# A nanobody on the helical face of adenylosuccinate lyase

The nanobody in this study covers a largely helical surface of adenylosuccinate lyase from Lactobacillales, where a tryptophan and a patch of aliphatic side chains lie among polar residues. The sequence shown may be a single domain of the enzyme. Every structure and effect described here is computed, and no binding has been measured.

Target sequence: MLERYSRPEMQQIWSLQNQYQSWLEVEVLACQAWSKVGEVPEADALKITENASFTTERVQELEKVTKHDVVAFTRAVSESLGAERKWVHFGLTSTDVVDYSSGLSFKASRRRFTGRFKRVISNY

Starting nanobody: QVQLQESGGGLVQPGGSLTLSCAASGYTDPVIGVGWFRQAPGKENEGVAAIGTILGKTTYADSVKGRFTISRDNAKDTVYLRMNSLKPEDTAIYYCASTVLDLDTGELIDYWGQGTQVTVSS

Folding the sequences together gives this model.
């Protein structure tokens, strides 16, 4: 998201909200795609699609404890769910995360996608 | 090549209405969201409205809530900004931007249009 604005405080809040909303869109997309390839139960993917939510304030509270924006975000989303929360961020974490990418935590935590998974996601 | 083209700008009197369109082409990865930003003379860019493509959730800047509406035509890769009750303060270049998930890197990548001028003046 672009963060160039005339009122820094309001624009930062708007930018964080939109950044987190984009992250939520990605999490739901991933769960739906994993469901189509049989890794996430269809019923759980539906519950996540319907109920997953966050508030910017809650993510910021959690970040004070987690010291990591993506972890804070996924935890906040998980608080809006029941048992299906175990699928939030499923398959998006990479064991090859590069420590040098200090501003790119969401990117660095992503799991490389398989061709079949990528084809499903690309058709959305 | 991802391309975004804004249209629908122009000159309008205070209290009038305009609808901006953003036609997109060339996407090869999933589009996560589309938004409108504006830059007024002598001011920094500000976010105006955004819509998520998976969940359909809309977000608005406080300055435009109740007056502007963002919507999306999924079949045509087109996003609209309907602007009602326009004020001189809405005068700006309006830019369409999209956020795409790069499936090879996992990055969110923004693409920008060229902008369309909206002028609200008596």
């Amino acid at each position: 998201m672009l963060e160039r604005y005339s009122r820094p405080e309001m624009q930062q809040i708007w930018s964080l909200q939109n950044q987190y909303q984009s992250w939520l869109e990605v999490e739901v997309l991933a769960c739906q795609a994993w469901s189509k390839v049989g890794e996430v139960p269809e019923a759980d993917a539906l519950k996540i699609t319907e109920n997953a939510s966050f508030t910017t304030e809650r993510v910021q509270e959690l970040e004070k404890v987690t010291k990591h924006d993506v972890v804070a975000f996924t935890r906040a989303v998980s608080e809006s769910l029941g048992a299906e929360r175990k699928w939030v961020h499923f398959g998006l974490t990479s064991t090859d995360v590069v420590d040098y990418s200090s501003g790119l935590s969401f990117k660095a935590s992503r799991r490389r996608f398989t061709g079949r998974f990528k084809r499903v996601i690309s058709n959305y | 090549q991802v391309q975004l083209q804004e249209s629908g700008g122009g000159l309008v009197q205070p209290g009038g209405s305009l609808t901006l369109s953003c036609a997109a082409s060339g996407y090869t990865d999933p589009v996560i969201g589309v938004g409108w930003f504006r830059q007024a003379p002598g001011k920094e860019n500000e976010g105006v409205a955004a819509i998520g493509t998976i969940l359909g959730k809309t977000t608005y800047a406080d300055s435009v809530k109740g007056r502007f509406t963002i919507s999306r035509d999924n079949a045509k890769d087109t996003v609209y900004l309907r602007m009602n009750s326009l004020k001189p303060e809405d005068t700006a270049i309006y830019y369409c931007a999209s956020t795409v998930l790069d499936l090879d890197t996992g990055e969110l990548i923004d693409y920008w249009g060229q902008g369309t001028q909206v002028t609200v003046s008596s």

Numbering runs sequentially along each chain, without an antibody scheme. In the starting model, the binder's I32, I54 and L55 gather around target E25, while its A50 and T59 rest against target W14. From CDR3, L103 meets target K118 and I121, and D104 forms a salt bridge with K118.

## Candidate 1: T59I

Binder T59, in CDR2, touches only target W14. With isoleucine in its place, the predicted effect is positive, and this candidate becomes the current lead. The pose shifts, and I59 lies against target W14, Q17, N18 and Q21. A longer, nonpolar side chain probably fits better between the indole ring and the neighbouring amide side chains.

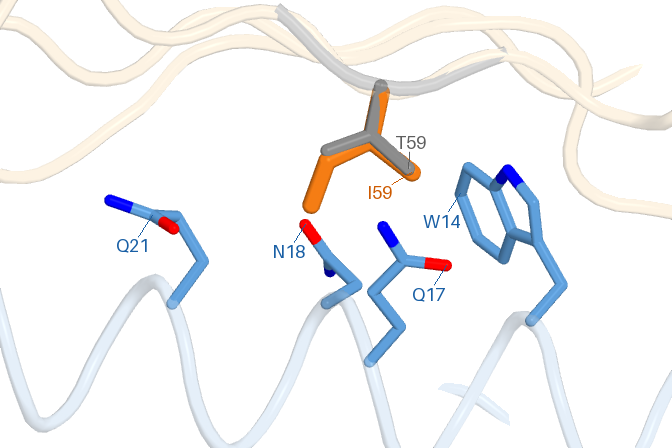
T59I beside target W14, Q17, N18 and Q21, with the old side chain gray, the new one orange and target residues blue. The close-ups each come from a single predicted structure, whose polar contacts are dashed; some don't hold up in repeat predictions, and the text doesn't count them.

## Candidate 2: I59V

Valine trims one carbon from binder I59, which spans target W14, Q17, N18 and Q21. The predicted effect is strongly negative. In a shifted pose, V59 keeps W14 and Q17 but loses N18 and Q21, suggesting that this position needs reach as well as hydrophobicity.

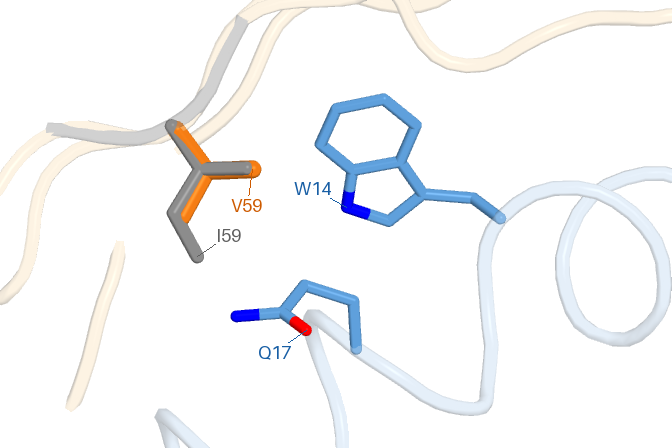
I59V with target W14 and Q17.

## Candidate 3: L108T

Binder L108, in CDR3, only grazes target S22 and V26. Substituting the smaller, polar threonine has a strongly negative predicted effect. No reliable pose emerges. Such light contacts hardly explain the loss, though the leucine may help shape its own loop.

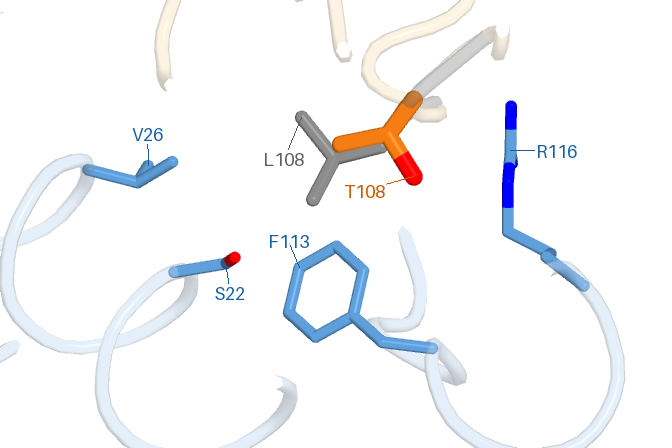
L108T overlaid on the earlier pose, near target S22, V26, F113 and R116.

## Candidate 4: L101V

This substitution shortens binder L101, a CDR3 residue that brushes target V26 and L29. Here the predicted effect is negative. The pose moves and V101 retains only a faint contact with V26, so leucine's length may help cover this nonpolar patch.

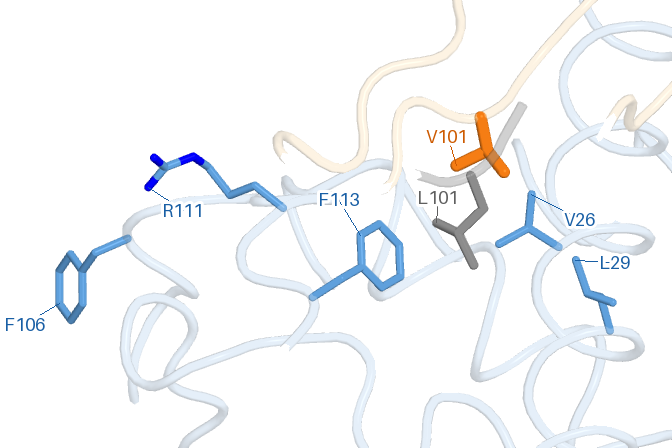
L101V among target V26, L29, F106, R111 and F113.

## Candidate 5: L103P

Proline replaces binder L103, which in the current lead no longer holds a steady contact with the target. The predicted effect is sharply negative, and the binder cannot be placed with confidence. Proline restricts the backbone and lacks an amide hydrogen, so it may distort CDR3, although losing leucine could matter in itself.

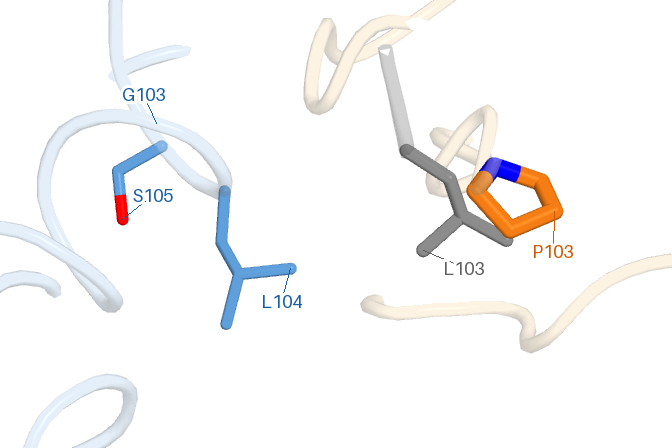
Binder substitution L103P with target G103, L104 and S105.

## Candidate 6: I32Q

In CDR1, binder I32 sits against target S22, E25 and V26. For glutamine at this position, the predicted effect is strongly negative. The pose becomes uncertain, plausibly because a polar amide is costly to bury where a branched hydrocarbon fitted.

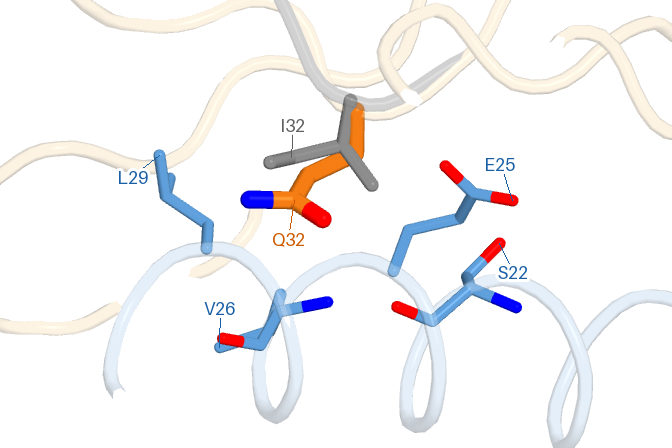
I32Q overlaid on the earlier pose, beside target S22, E25, V26 and L29.

## Candidate 7: L108V

Binder L108, at the fringe of target S22 and V26, becomes valine. The substitution has a large negative predicted effect and leaves no dependable pose. Since valine is also nonpolar, leucine's length or branching seems to matter.

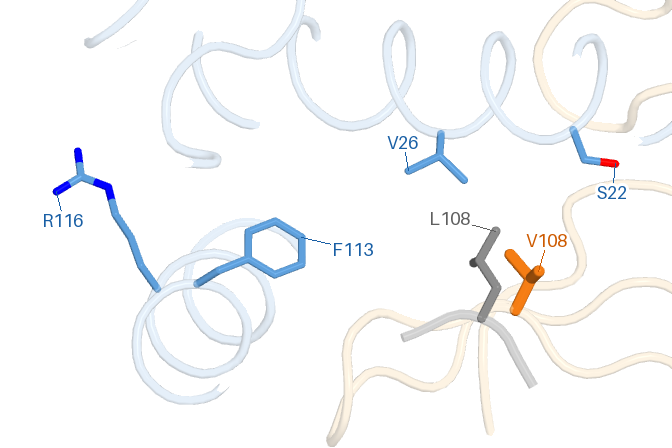
L108V near target S22, V26, F113 and R116.

## Candidate 8: I54T

Binder I54, in CDR2, makes a backbone hydrogen bond to target E25 and nestles against E25, V28 and L29. When it becomes threonine, the predicted effect is strongly negative. The shifted pose preserves the hydrogen bond, but only the packing against V28 survives. The hydrogen bond apparently needs nonpolar bulk alongside it.

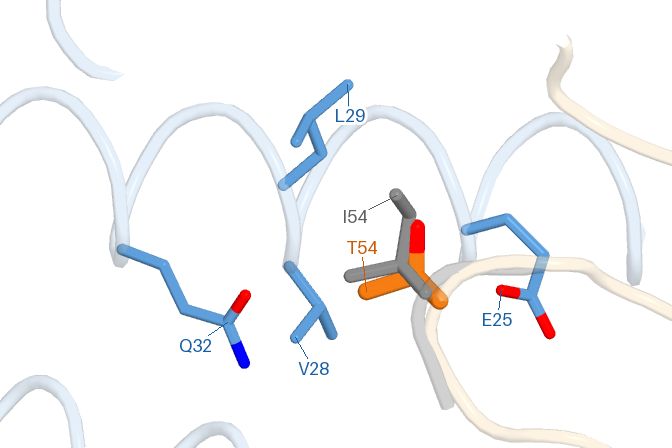
I54T with target E25, V28, L29 and Q32.

## Candidate 9: L103S

Small, polar serine takes the place of binder L103, which has no consistent partner on the target. The predicted effect is negative by a wide margin. As the pose shifts, S103 meets target K118 and binder L101 reaches target F117, but binder I54 loses target V28. Taken with the proline result, this suggests that leucine helps CDR3 seat the rest of the binder.

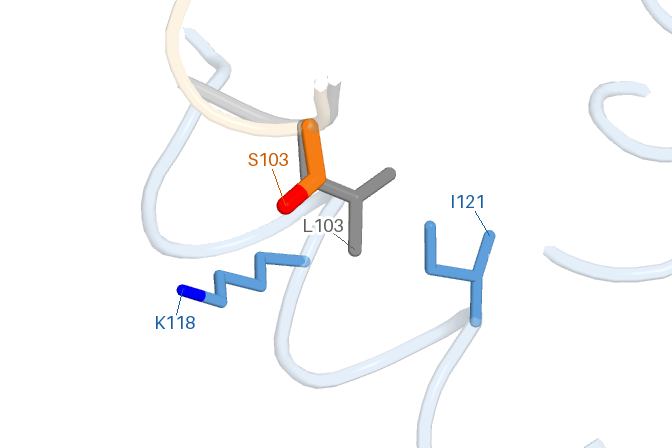
L103S with target K118 and I121.

## Candidate 10: I59M

Flexible methionine replaces binder I59 against target W14, Q17, N18 and Q21. The predicted effect is about neutral, and the current lead keeps isoleucine. In an altered pose, M59 gives up Q21 but holds the others. Reaching N18, which neither threonine nor valine does, may be the more useful feature.

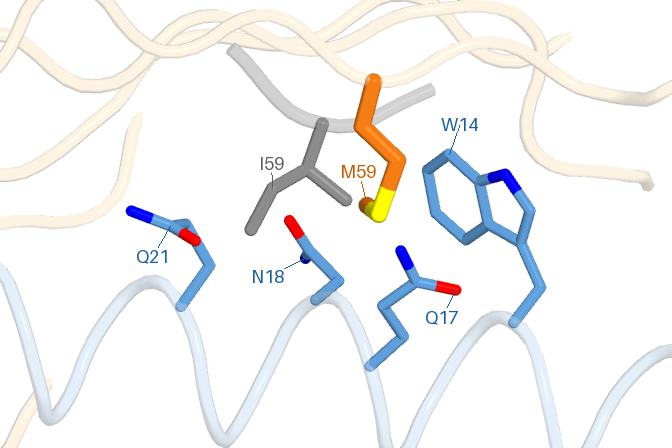
I59M beside target W14, Q17, N18 and Q21.

## Candidate 11: D104W

Binder D104, whose initial salt bridge does not persist in the current lead, becomes tryptophan. The predicted effect is negligible, so the substitution is not kept. The pose shifts, W104 skims target K118, and binder K43 approaches the similarly charged target R7. The large ring seems to find little surface to cover.

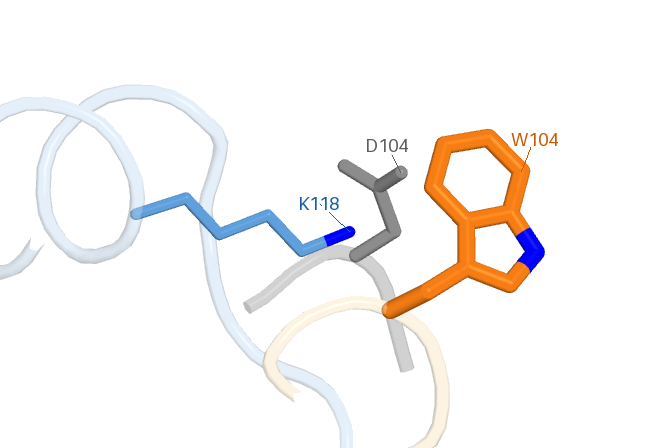
D104W with target K118.

## Candidate 12: D104Y

Tyrosine now replaces binder D104, which lacks a stable target contact. Again the predicted effect is roughly neutral, and aspartate stays. Although the pose moves, Y104 finds no lasting partner either, consistent with a tolerant position at the edge of the interface.

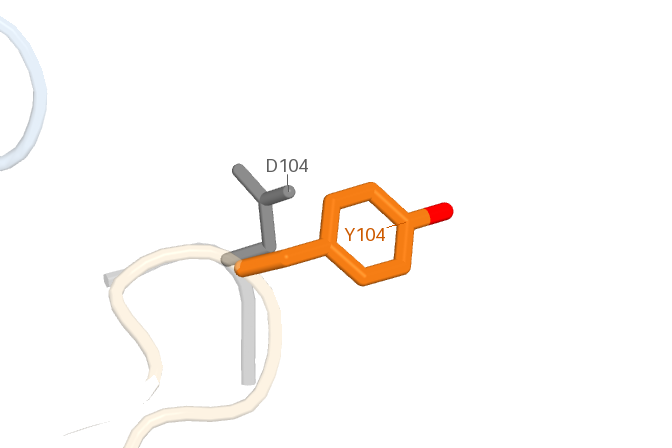
D104Y, with no target residue near enough to draw.

## Candidate 13: A50Q

Binder A50, a CDR2 residue resting on target W14, is lengthened to glutamine. This has essentially no predicted effect and is not carried forward. In a shifted pose, Q50 lies against target N18 instead of W14, perhaps an even exchange.

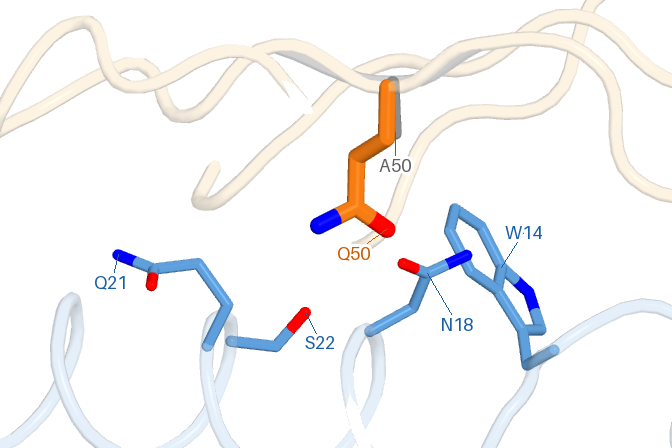
A50Q among target W14, N18, Q21 and S22.

## Candidate 14: L108Y

Tyrosine puts an aromatic ring where binder L108 lightly meets target S22 and V26. Its predicted effect is strongly negative, with no trustworthy pose. A larger side chain appears to suit this position no better than the smaller ones.

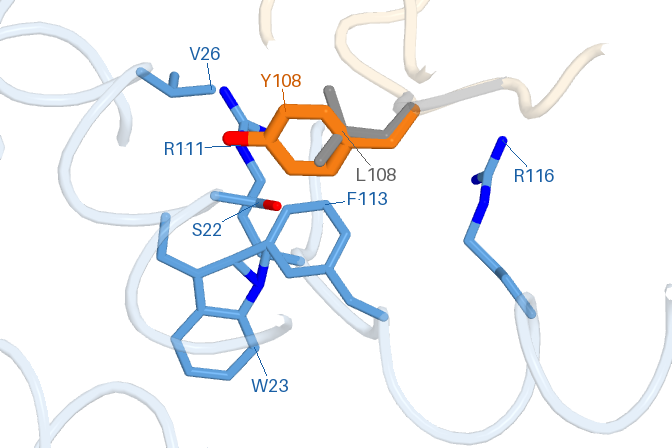
L108Y overlaid on the earlier pose, near target S22, W23, V26, R111, F113 and R116.

## Candidate 15: L108D

Aspartate brings a charge to the place of binder L108, just touching target S22 and V26. The predicted effect is heavily negative, and the pose is again unresolved. With polar, smaller nonpolar, aromatic and acidic replacements all disfavored, the likeliest requirement is leucine's particular shape.

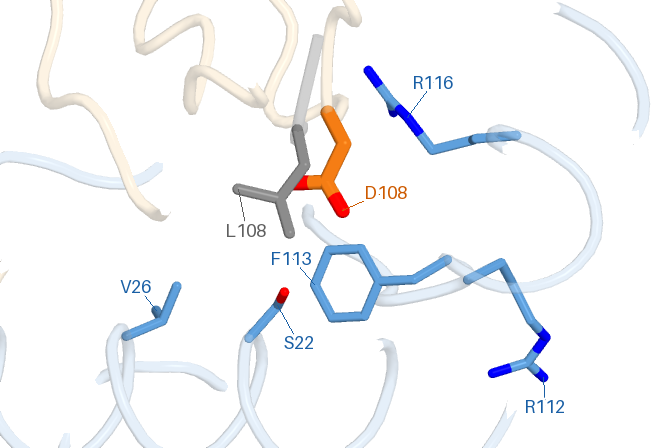
L108D overlaid on the earlier pose, near target S22, V26, R112, F113 and R116.

## Candidate 16: D110N

Binder D110, in CDR3, has no steady contact with the target, and asparagine removes its charge while keeping its size. The predicted effect is positive, making this candidate the current lead. The pose shifts, but N110 also lacks a target partner, so its contacts do not explain the gain. An indirect influence on the loop is possible.

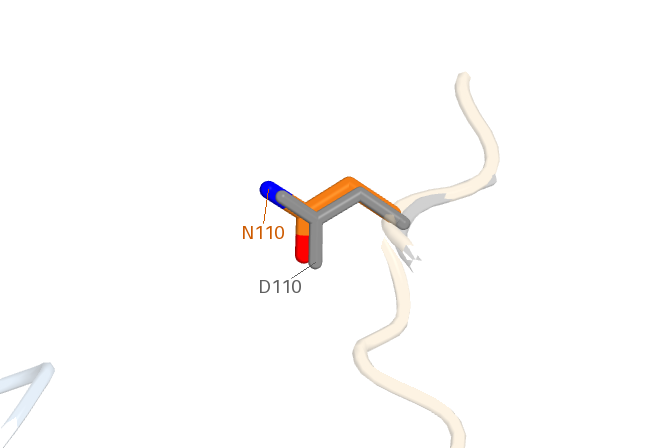
D110N, with no target residue near enough to draw.

## The design with T59I and D110N

The best design carries T59I and D110N. It is predicted to be far better than the start, and its interface is modelled with confidence.

Final nanobody: QVQLQESGGGLVQPGGSLTLSCAASGYTDPVIGVGWFRQAPGKENEGVAAIGTILGKTIYADSVKGRFTISRDNAKDTVYLRMNSLKPEDTAIYYCASTVLDLDTGELINYWGQGTQVTVSS

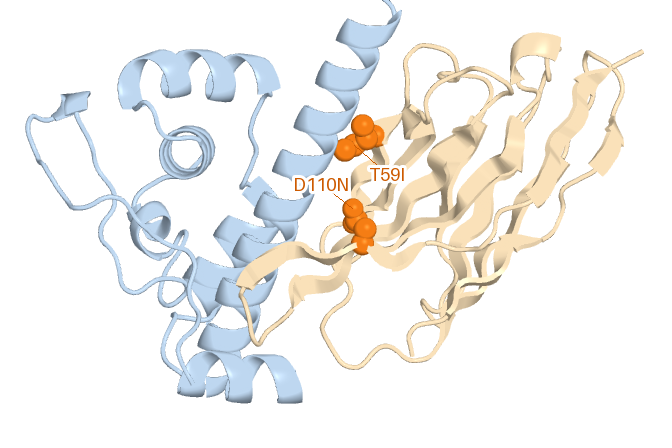
The whole complex, with the target pale blue, the binder pale orange and the side chains from T59I and D110N as orange spheres.

## What this target wants from a binder

The predictions favor aliphatic side chains along the target helix from Q17 to L29. Binder I32 covers target S22, E25 and V26, while binder I54 and L55 combine packing around target V28 with backbone hydrogen bonds to E25. Binder position 59 does best with isoleucine or methionine, long enough to span target W14 and N18. In the final model, framework F37 also meets target W14, and framework E46 forms a salt bridge with target R7, though neither was varied.

In CDR3, the predictions favor leucine at 101, 103 and 108, and asparagine over aspartate at 110. Binder L101 ends up against target V26 and F113, and binder L103 against target F113 and I121. Aromatic rings at binder position 104 and glutamine at 50 are tolerated without gain. The changes to avoid are polar residues at 32 or 54, shorter side chains at 59 or 101, and replacement of L103 or L108, however sparse their contacts look in a given model.